The site on the bacterial repressor LexA posed a mixed chemical problem. Its strands and loops presented hydrophobic side chains right beside charged residues and exposed backbone, so a binder had to cover the greasy parts without burying polar groups that had no partner.

Target sequence: MRITDSVDLPLLGFIAAGSPIEPHTDSEASFKVSPEMISGKKRSYVLQVKGKSMIEDHIDDGDYVVIEETQNVTDGDIVVALLDNGLATLKRFYKELTRVRLEPANSSMSPIYATNVQIQGRVVGLIRKFQY

Starting minibinder, 64 residues: DRRVIRALLDRADEVLRELPPGSRDGRAARRLMALARSGGFKTADQARNFLVILRIFVFRARNQ

Predicted starting complex, target first:
Amino acid sequence: MRITDSVDLPLLGFIAAGSPIEPHTDSEASFKVSPEMISGKKRSYVLQVKGKSMIEDHIDDGDYVVIEETQNVTDGDIVVALLDNGLATLKRFYKELTRVRLEPANSSMSPIYATNVQIQGRVVGLIRKFQY
Amino acid sequence: DRRVIRALLDRADEVLRELPPGSRDGRAARRLMALARSGGFKTADQARNFLVILRIFVFRARNQ
């Protein structure tokens, strides 16, 4: 254990990346992470990935992603995007001339094009637990 | 399945109460809740996804 250098990040639930599953979320769950994984200037939280829309970026179903809270994202960032229907998705962000393209990292899936998308944050870390 | 969605939306209402009603996020969340109650979700997983969004909004509000 590193001396007092861990940061507790709350697990806020699951983010759909293409496939629905039944959550077993403990709303009190948290992750201890190294301060080097996050910005000291912005807050972060953790979501668990559901589905395979980001599998080609090596983010698989069941992985935990560390999300930096920001609306300031650049092309290629993996983001949590809130759509007009009240649902969130995990995708790569690309700003186009008149719209946003939300690109899955899965060649069997299609992009989402939107002019009204609210960026909730971007992925800055990955936590994968292996079960033996 | 419709009973599970209703229960999840009831839980979402509890989370929603933690948002100031006059805040931008609070107003947006309440608008989305009204759409959800009018039959906007077809699966329980959509309702679970929405619940996560509300938890993100609460997390953001606590930073203010």
């Amino acid at each position: 254990m590193r001396i007092t250098d861990s940061v507790d990040l709350p697990l806020l639930g699951f983010i759909a990346a293409g496939s629905p599953i039944e959550p077993h979320t403990d709303s009190e769950a948290s992750f201890k992470v190294s301060p080097e994984m996050i910005s000291g200037k912005k807050r972060s939280y953790v979501l668990q990935v559901k589905g395979k829309s980001m599998i080609e970026d090596h983010i698989d179903d069941g992985d935990y992603v560390v999300i930096e809270e920001t609306q300031n994202v650049t092309d290629g960032d993996i983001v949590v995007a809130l759509l007009d229907n009240g649902l969130a998705t995990l995708k790569r962000f690309y700003k186009e001339l008149t719209r946003v393209r939300l690109e899955p990292a899965n060649s069997s899936m299609s992009p989402i094009y939107a002019t009204n998308v609210q960026i909730q944050g971007r992925v800055v870390g990955l936590i994968r637990k292996f079960q033996y | 399945d419709r009973r599970v969605i209703r229960a999840l939306l009831d839980r979402a209402d509890e989370v929603l109460r933690e948002l100031p009603p006059g805040s931008r996020d609070g107003r947006a969340a309440r608008r989305l809740m009204a759409l959800a109650r009018s039959g906007g979700f077809k699966t329980a997983d959509q309702a679970r996804n929405f619940l996560v969004i509300l938890r993100i909004f609460v997390f953001r509000a606590r930073n203010q």

The starting binder laid helix 3 across the site, from target Leu87 and Ala88 at one end to target Arg43 and Tyr45 at the other, with support from helix 2 and a loop. All structures and outcomes here were computed, and none was measured. Every substitution was made in the binder, and each trial was built on and compared with the best design so far.

## Trial 1: Ala28Lys and Val52Ala

Ala28Lys in helix 2 and Val52Ala in helix 3 raised predicted affinity. Binder Ala28 had no steady contact, whereas the lysine reached target Leu82 and hydrogen-bonded to target Gln118. Trimming position 52 gave up target Phe14 but kept Gly13, while binder Phe50 gained target Gly86 and binder Ile56 gained target Leu47. The smaller residue may have let the helix settle closer, although its effect could not be separated from the lysine's. Both substitutions were carried forward.

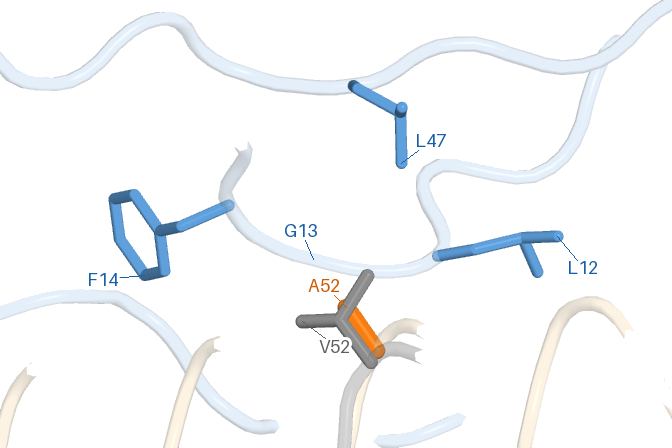
Val52Ala, with the old side chain in gray, the new one in orange, and target Leu12, Gly13, Phe14 and Leu47 in blue. Dashes in these pictures mark polar contacts in a single prediction; the discussion ignores those that don't recur across predictions.

## Trial 2: Val4Glu and Glu18Gln

Val4Glu and Glu18Gln, both in helix 1, left predicted affinity essentially unchanged. Neither position had a lasting contact with the target before or after, which probably explained why altering their charges mattered so little. The trial 1 design remained the best so far.

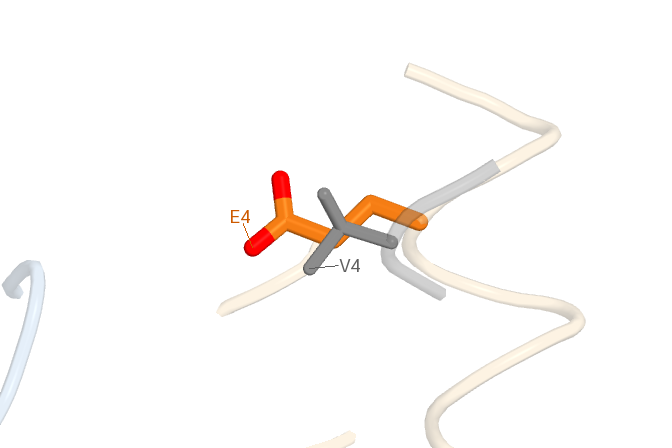
Val4Glu, with no target residue near enough to be drawn.

## Trial 3: Lys28Leu, Ile56Leu and Asn63Asp

With Lys28Leu, Ile56Leu and Asn63Asp, the design was expected to be a weaker binder. Leucine at 28 could not supply the hydrogen bond to target Gln118 and only grazed target Leu82. Leucine at 56 kept target Leu12 and Tyr45 but exchanged Leu47 for Gln120. At the end of helix 3, binder Asp63 formed a salt bridge with target Arg43, apparently too little compensation, and the set was dropped.

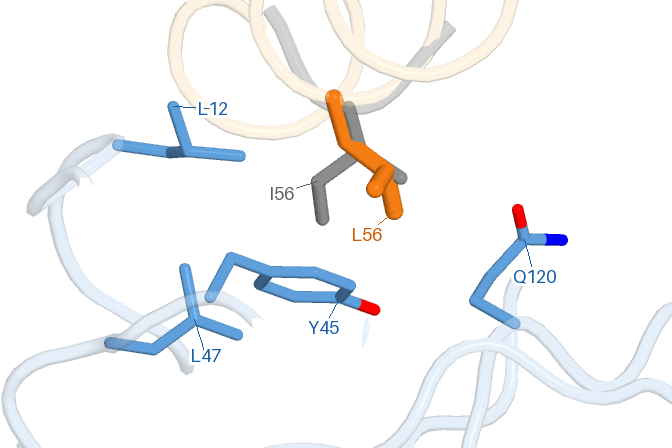
Ile56Leu among target Leu12, Tyr45, Leu47 and Gln120.

## Trial 4: Ala52Leu and Ile56Val

Ala52Leu and Ile56Val, one turn apart in helix 3, lowered predicted affinity and were discarded. The leucine reached beyond target Gly13 to Leu12, Ile15 and Leu47, but the shorter valine lost Leu12 and Leu47, retaining only Tyr45. Binder Arg55 also lost its packing against target Leu12, and binder Phe59 against target Glu69. Moving bulk from position 56 to 52 may have disturbed how the rest of the helix lay.

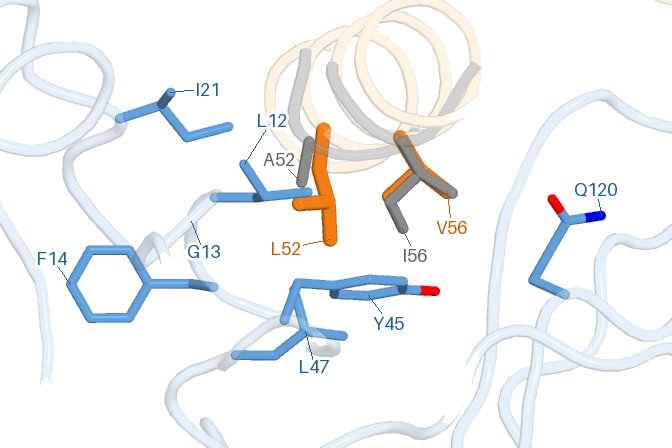
Ala52Leu and Ile56Val near target Leu12, Gly13, Tyr45 and Leu47.

## Trial 5: Asp45His and Asn49Trp

Predicted affinity was lower with Asp45His and Asn49Trp, early in helix 3. Histidine replaced a salt bridge to target Lys50 with packing and a hydrogen bond to that residue's backbone. Tryptophan lay against target Leu47, Ala88 and Leu90, but lacked the asparagine's hydrogen bond to the Ala88 backbone. The added hydrophobic contact plausibly failed to repay the polar interactions it displaced. Neither substitution was kept.

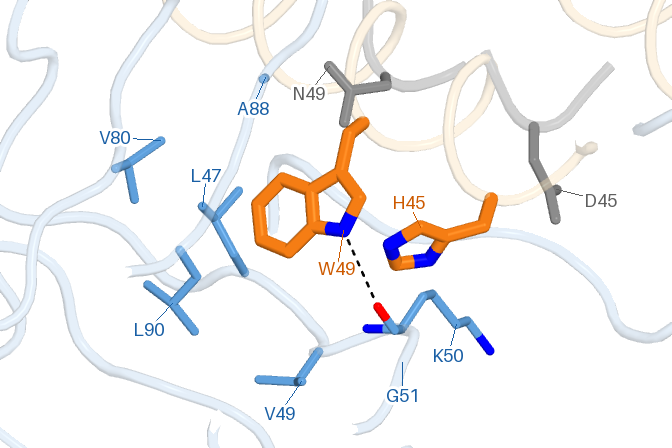
Asn49Trp and Asp45His with target residues including Leu47, Lys50, Ala88 and Leu90.

## Trial 6: Arg11Tyr and Phe50Leu

Arg11Tyr in helix 1 and Phe50Leu in helix 3 weakened predicted binding and were set aside. Binder Arg11 had only brushed target Thr25 and Ser27, and tyrosine found no stable partner. Leucine at 50 lost the phenylalanine's contact with target Gly86. Binder Leu32 also left Gly86, and binder Phe41 and Gln46 left target Leu87, suggesting that the ring had supported this whole patch. A new hydrogen bond from binder Arg55 to the backbone of target Leu11 seemingly did not make up for it.

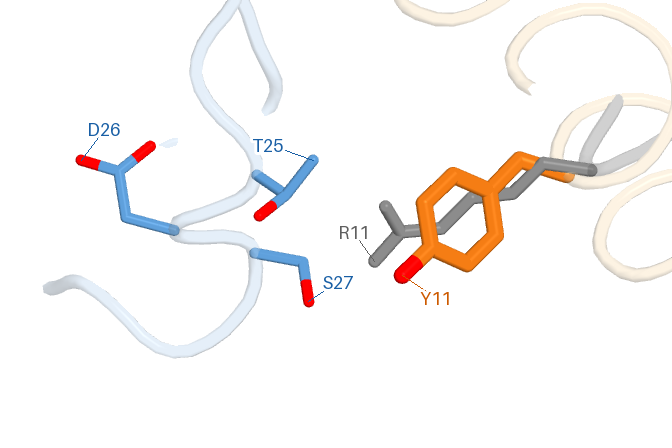
Arg11Tyr beside target Thr25, Asp26 and Ser27.

## Trial 7: Phe41Gly, Ala52Glu and Arg62Ile

The variant carrying Phe41Gly, Ala52Glu and Arg62Ile was expected to be a much weaker binder and was rejected. It could not be placed reliably on the target, so only the old contacts offered clues. Glycine removed the loop's ring from target Leu87, and glutamate put a larger, charged group where alanine had met target Gly13. Either could have been costly, while binder Arg62 had made only marginal contact with target Arg43.

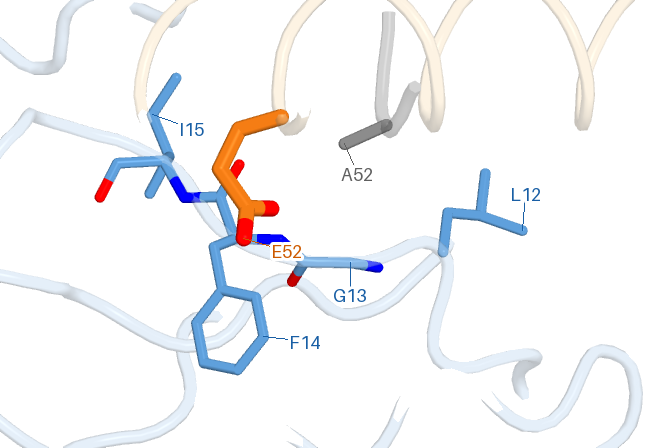
Ala52Glu, with the variant overlaid on the earlier design's pose, near target Leu12, Gly13, Phe14 and Ile15.

## Trial 8: Leu32Lys and Gln46Met

Leu32Lys in helix 2 and Gln46Met in helix 3 sharply lowered predicted affinity. Methionine still rested against target Leu87, as glutamine had. Lysine traded packing at target Gly86 for a hydrogen bond to the backbone of target Asn85, and binder Phe50 also lost Gly86. Binder Ile53 gained target Leu87 and binder Arg11 formed a salt bridge with target Asp26, but a charge at 32 may have spoiled a mostly nonpolar patch. The pair was dropped.

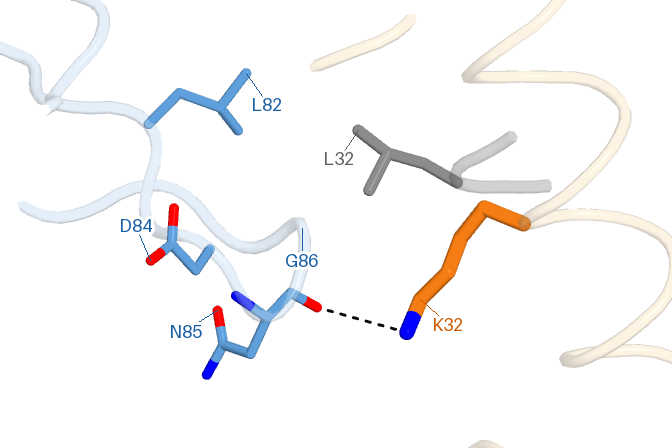
Leu32Lys next to target Leu82, Asp84, Asn85 and Gly86.

## Trial 9: Phe41Trp and Ile53Lys

Predicted affinity was far lower with Phe41Trp and Ile53Lys, and no trustworthy bound structure emerged. Binder Ile53 had sat against target Leu82 and Ala88, where a lysine would probably shed water without finding a countercharge. The larger ring at 41 might also have fitted poorly against target Leu87. The best design so far was still that of trial 1.

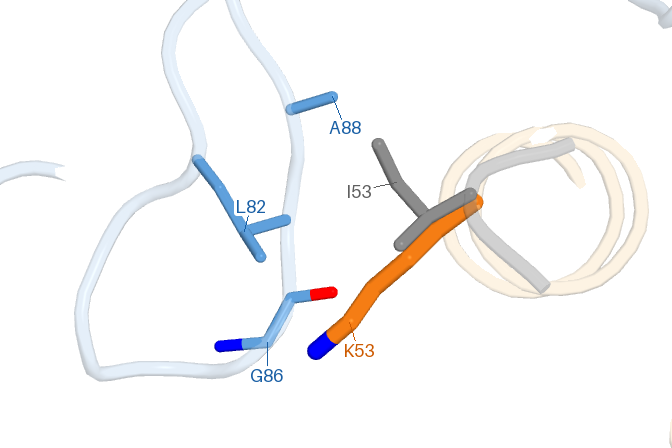
Ile53Lys with target Leu82, Gly86 and Ala88.

## Trial 10: Asp13Glu and Arg48Gln

Asp13Glu in helix 1 and Arg48Gln in helix 3 gave a design expected to be a stronger binder. Position 13 remained without a steady partner, and glutamine touched target Phe14 just as arginine had. Elsewhere, binder Leu32, Phe41 and Asp45 gained target Leu82, Gly86 and Ala16, respectively, while binder Asn49, Phe50 and Ile56 lost target Leu87, Gly86 and Leu12. This reshuffling did not clearly explain the gain. Both substitutions joined the best design so far.

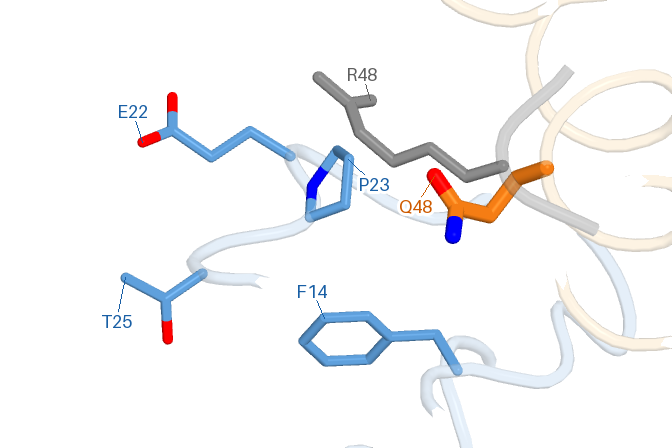
Arg48Gln near target Phe14, Glu22, Pro23 and Thr25.

## Trial 11: Phe59Val and Arg60Asn

Phe59Val and Arg60Asn, late in helix 3, caused a large fall in predicted affinity and were not retained. Binder Phe59 had spanned target Pro10, Leu12, Arg43 and Tyr45, with a backbone hydrogen bond to Arg43, whereas valine reached only Leu12. Asparagine at 60 hydrogen-bonded to target Glu69 in place of the arginine's bonds to target Arg43 and Gln120. The shorter side chains probably left too much of this end of the site uncovered.

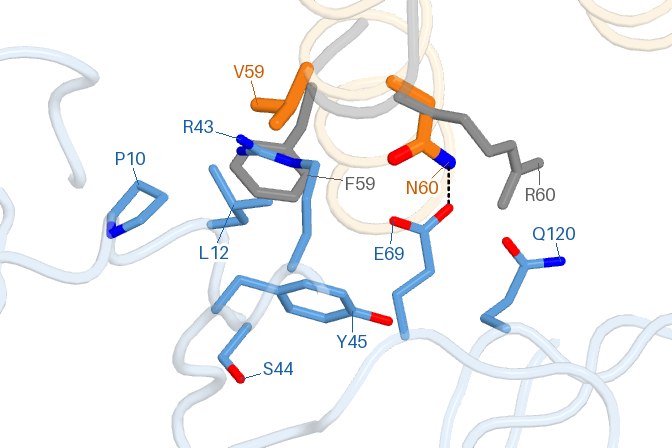
Phe59Val and Arg60Asn with target residues including Leu12, Arg43, Tyr45, Glu69 and Gln120.

## Trial 12: Gln46Arg, Ile56Phe and Phe59Tyr

Combining Gln46Arg, Ile56Phe and Phe59Tyr made predicted affinity much lower, and all were discarded. The modelled complex was too uncertain to reveal new contacts. Judging from the old ones, the substitutions put a charge beside target Leu87, a bulky ring against target Tyr45, and a hydroxyl into the patch around target Pro10 and Leu12. Crowding was plausible, but no single substitution could be blamed.

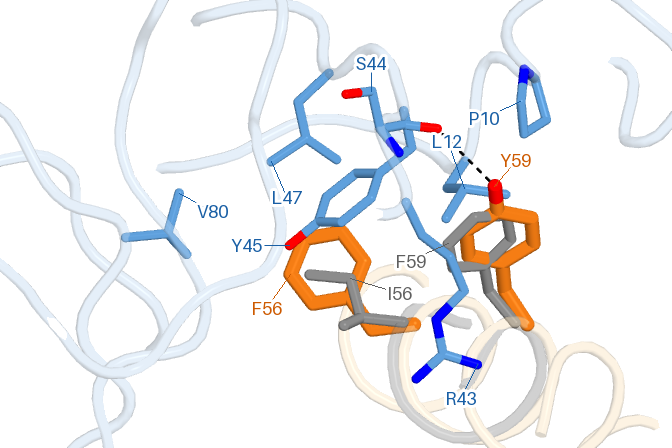
Phe59Tyr and Ile56Phe with target residues including Pro10, Leu12, Tyr45 and Leu47.

## Trial 13: Ile56Phe and Arg60Tyr

Ile56Phe paired with Arg60Tyr was expected to make a far weaker binder. Phenylalanine at 56 added target Leu12, Arg43 and Glu69 to its Tyr45 contact. Tyrosine at 60 gave up the arginine's hydrogen bonds, instead meeting target Pro10 and Arg43 and bonding to the Ser44 backbone. The binder also shifted, taking its Leu32 off target Leu82 and Gly86 and breaking the bond from its Asn49 to the backbone of target Ala16. Fitting the rings at one end seemingly cost contacts at the other, and neither was kept.

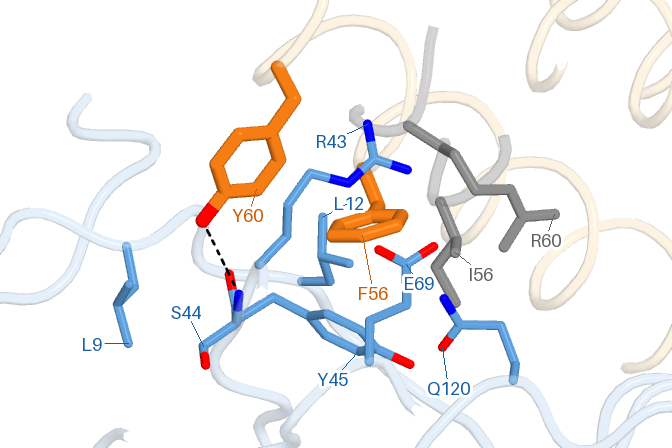
Ile56Phe and Arg60Tyr near target Leu12, Arg43, Ser44, Tyr45 and Glu69.

## Trial 14: Phe41Leu and Arg60Glu

Phe41Leu and Arg60Glu lowered predicted affinity. Leucine only skimmed target Asn85, Gly86 and Leu87, where the ring had packed against the latter two. Glutamate preserved the hydrogen bonds to target Arg43 and Gln120 but brought a negative charge close to target Glu69. Looser packing and repulsion were both reasonable explanations, despite new hydrogen bonds from binder Asp45 and Arg62. The trial 10 design stayed the best so far.

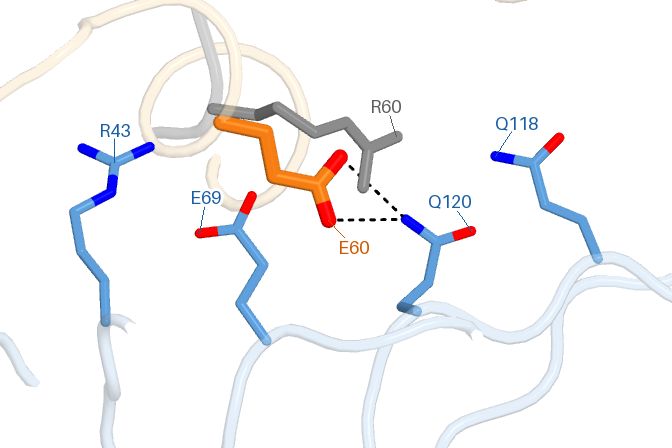
Arg60Glu among target Arg43, Glu69, Gln118 and Gln120.

## Trial 15: Glu14Arg, Leu54Met and Phe59Trp

Predicted affinity was higher with Glu14Arg, Leu54Met and Phe59Trp, which were all carried forward. Positions 14 in helix 1 and 54 in helix 3 made no persistent target contact in either form. Tryptophan kept target Leu12, Arg43 and Tyr45 and added Ser44 and Glu69, while losing Pro10 and the backbone hydrogen bond to Arg43. Its broad ring may have suited this partly polar surface, though indirect effects of the other substitutions remained possible.

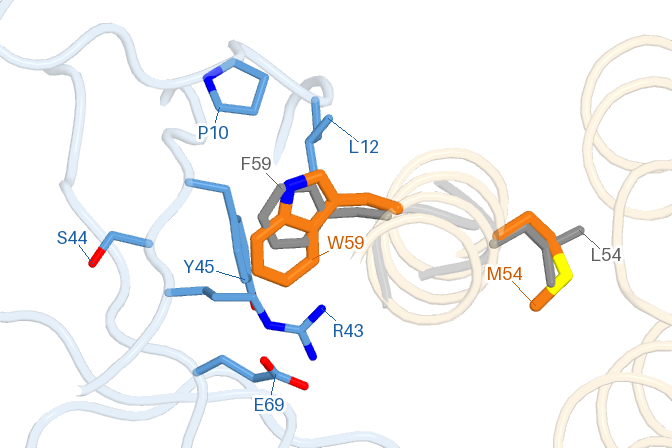
Phe59Trp and Leu54Met with target Pro10, Leu12, Arg43, Ser44, Tyr45 and Glu69.

## Trial 16: Asp45Ile and Ile56Phe

With Asp45Ile and Ile56Phe, predicted affinity dropped steeply, and the pair was rejected. Position 45 moved from target Ala16 to Pro20, while phenylalanine at 56 added target Leu12 and Gln120 to Tyr45. Binder Asn49 and Ile53 gained target Leu87, but binder Leu32, Phe41 and Asn49 lost target Leu82, Gly86 and Ile15, respectively. Every variant containing Ile56Phe fared far worse, which suggested a poor fit for the ring, although it was never tested alone.

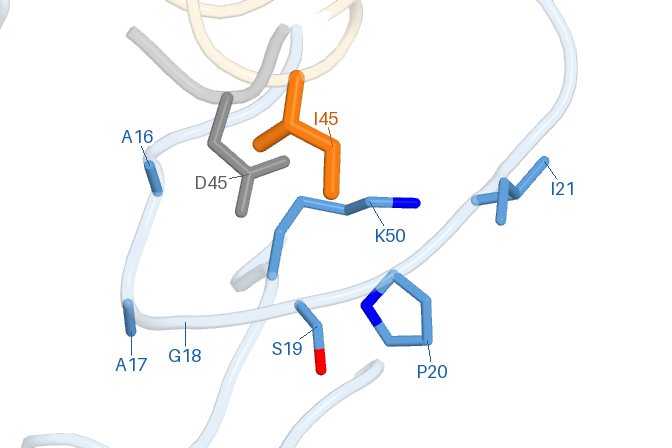
Asp45Ile beside target Ala16 through Ile21 and Lys50.

## The final design and what the predictions favored

The overall best came from trial 15 and was expected to be a much stronger binder than the starting design. It carried Asp13Glu, Glu14Arg, Ala28Lys, Arg48Gln, Val52Ala, Leu54Met and Phe59Trp.

Final sequence: DRRVIRALLDRAERVLRELPPGSRDGRKARRLMALARSGGFKTADQAQNFLAIMRIFVWRARNQ

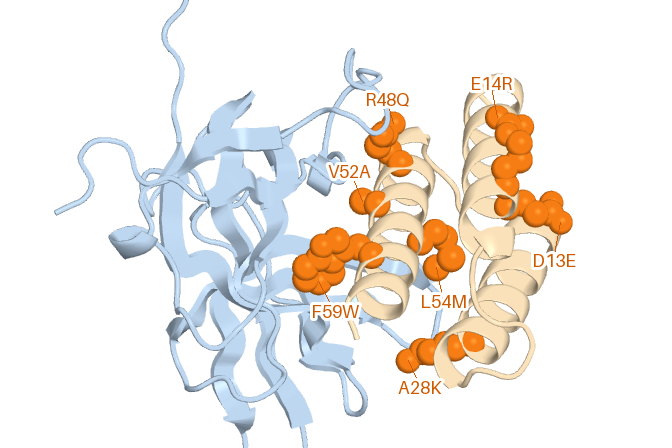
The final complex, with the target in pale blue, the binder in pale orange, and side chains that differ from the start as orange spheres.

Because substitutions always came in groups, preferences at single positions remained inferences. The predictions favored a hydrophobic patch of binder Leu32, Phe41, Ile53 and Phe57 over target Leu82 and Gly86 to Ala88. Along helix 3 they favored a small residue at 52, isoleucine at 56 against target Tyr45, and a large aromatic at 59, with tryptophan in the best design.

Around that packing, they favored polar side chains with specific partners: binder Lys28 with target Gln118, binder Asn49 with the backbone of target Ala16 and Ala88, and binder Arg60 with target Gln120, next to Glu69. They disfavored charge at 32, 52 or 53, an acid at 60, extra bulk at 49, 52 or 56, and loss of the rings at 41, 50 or 59. Several designs gained local contacts yet had lower predicted affinity, so the preferred side chains appeared to be those that let both ends of the interface stay seated.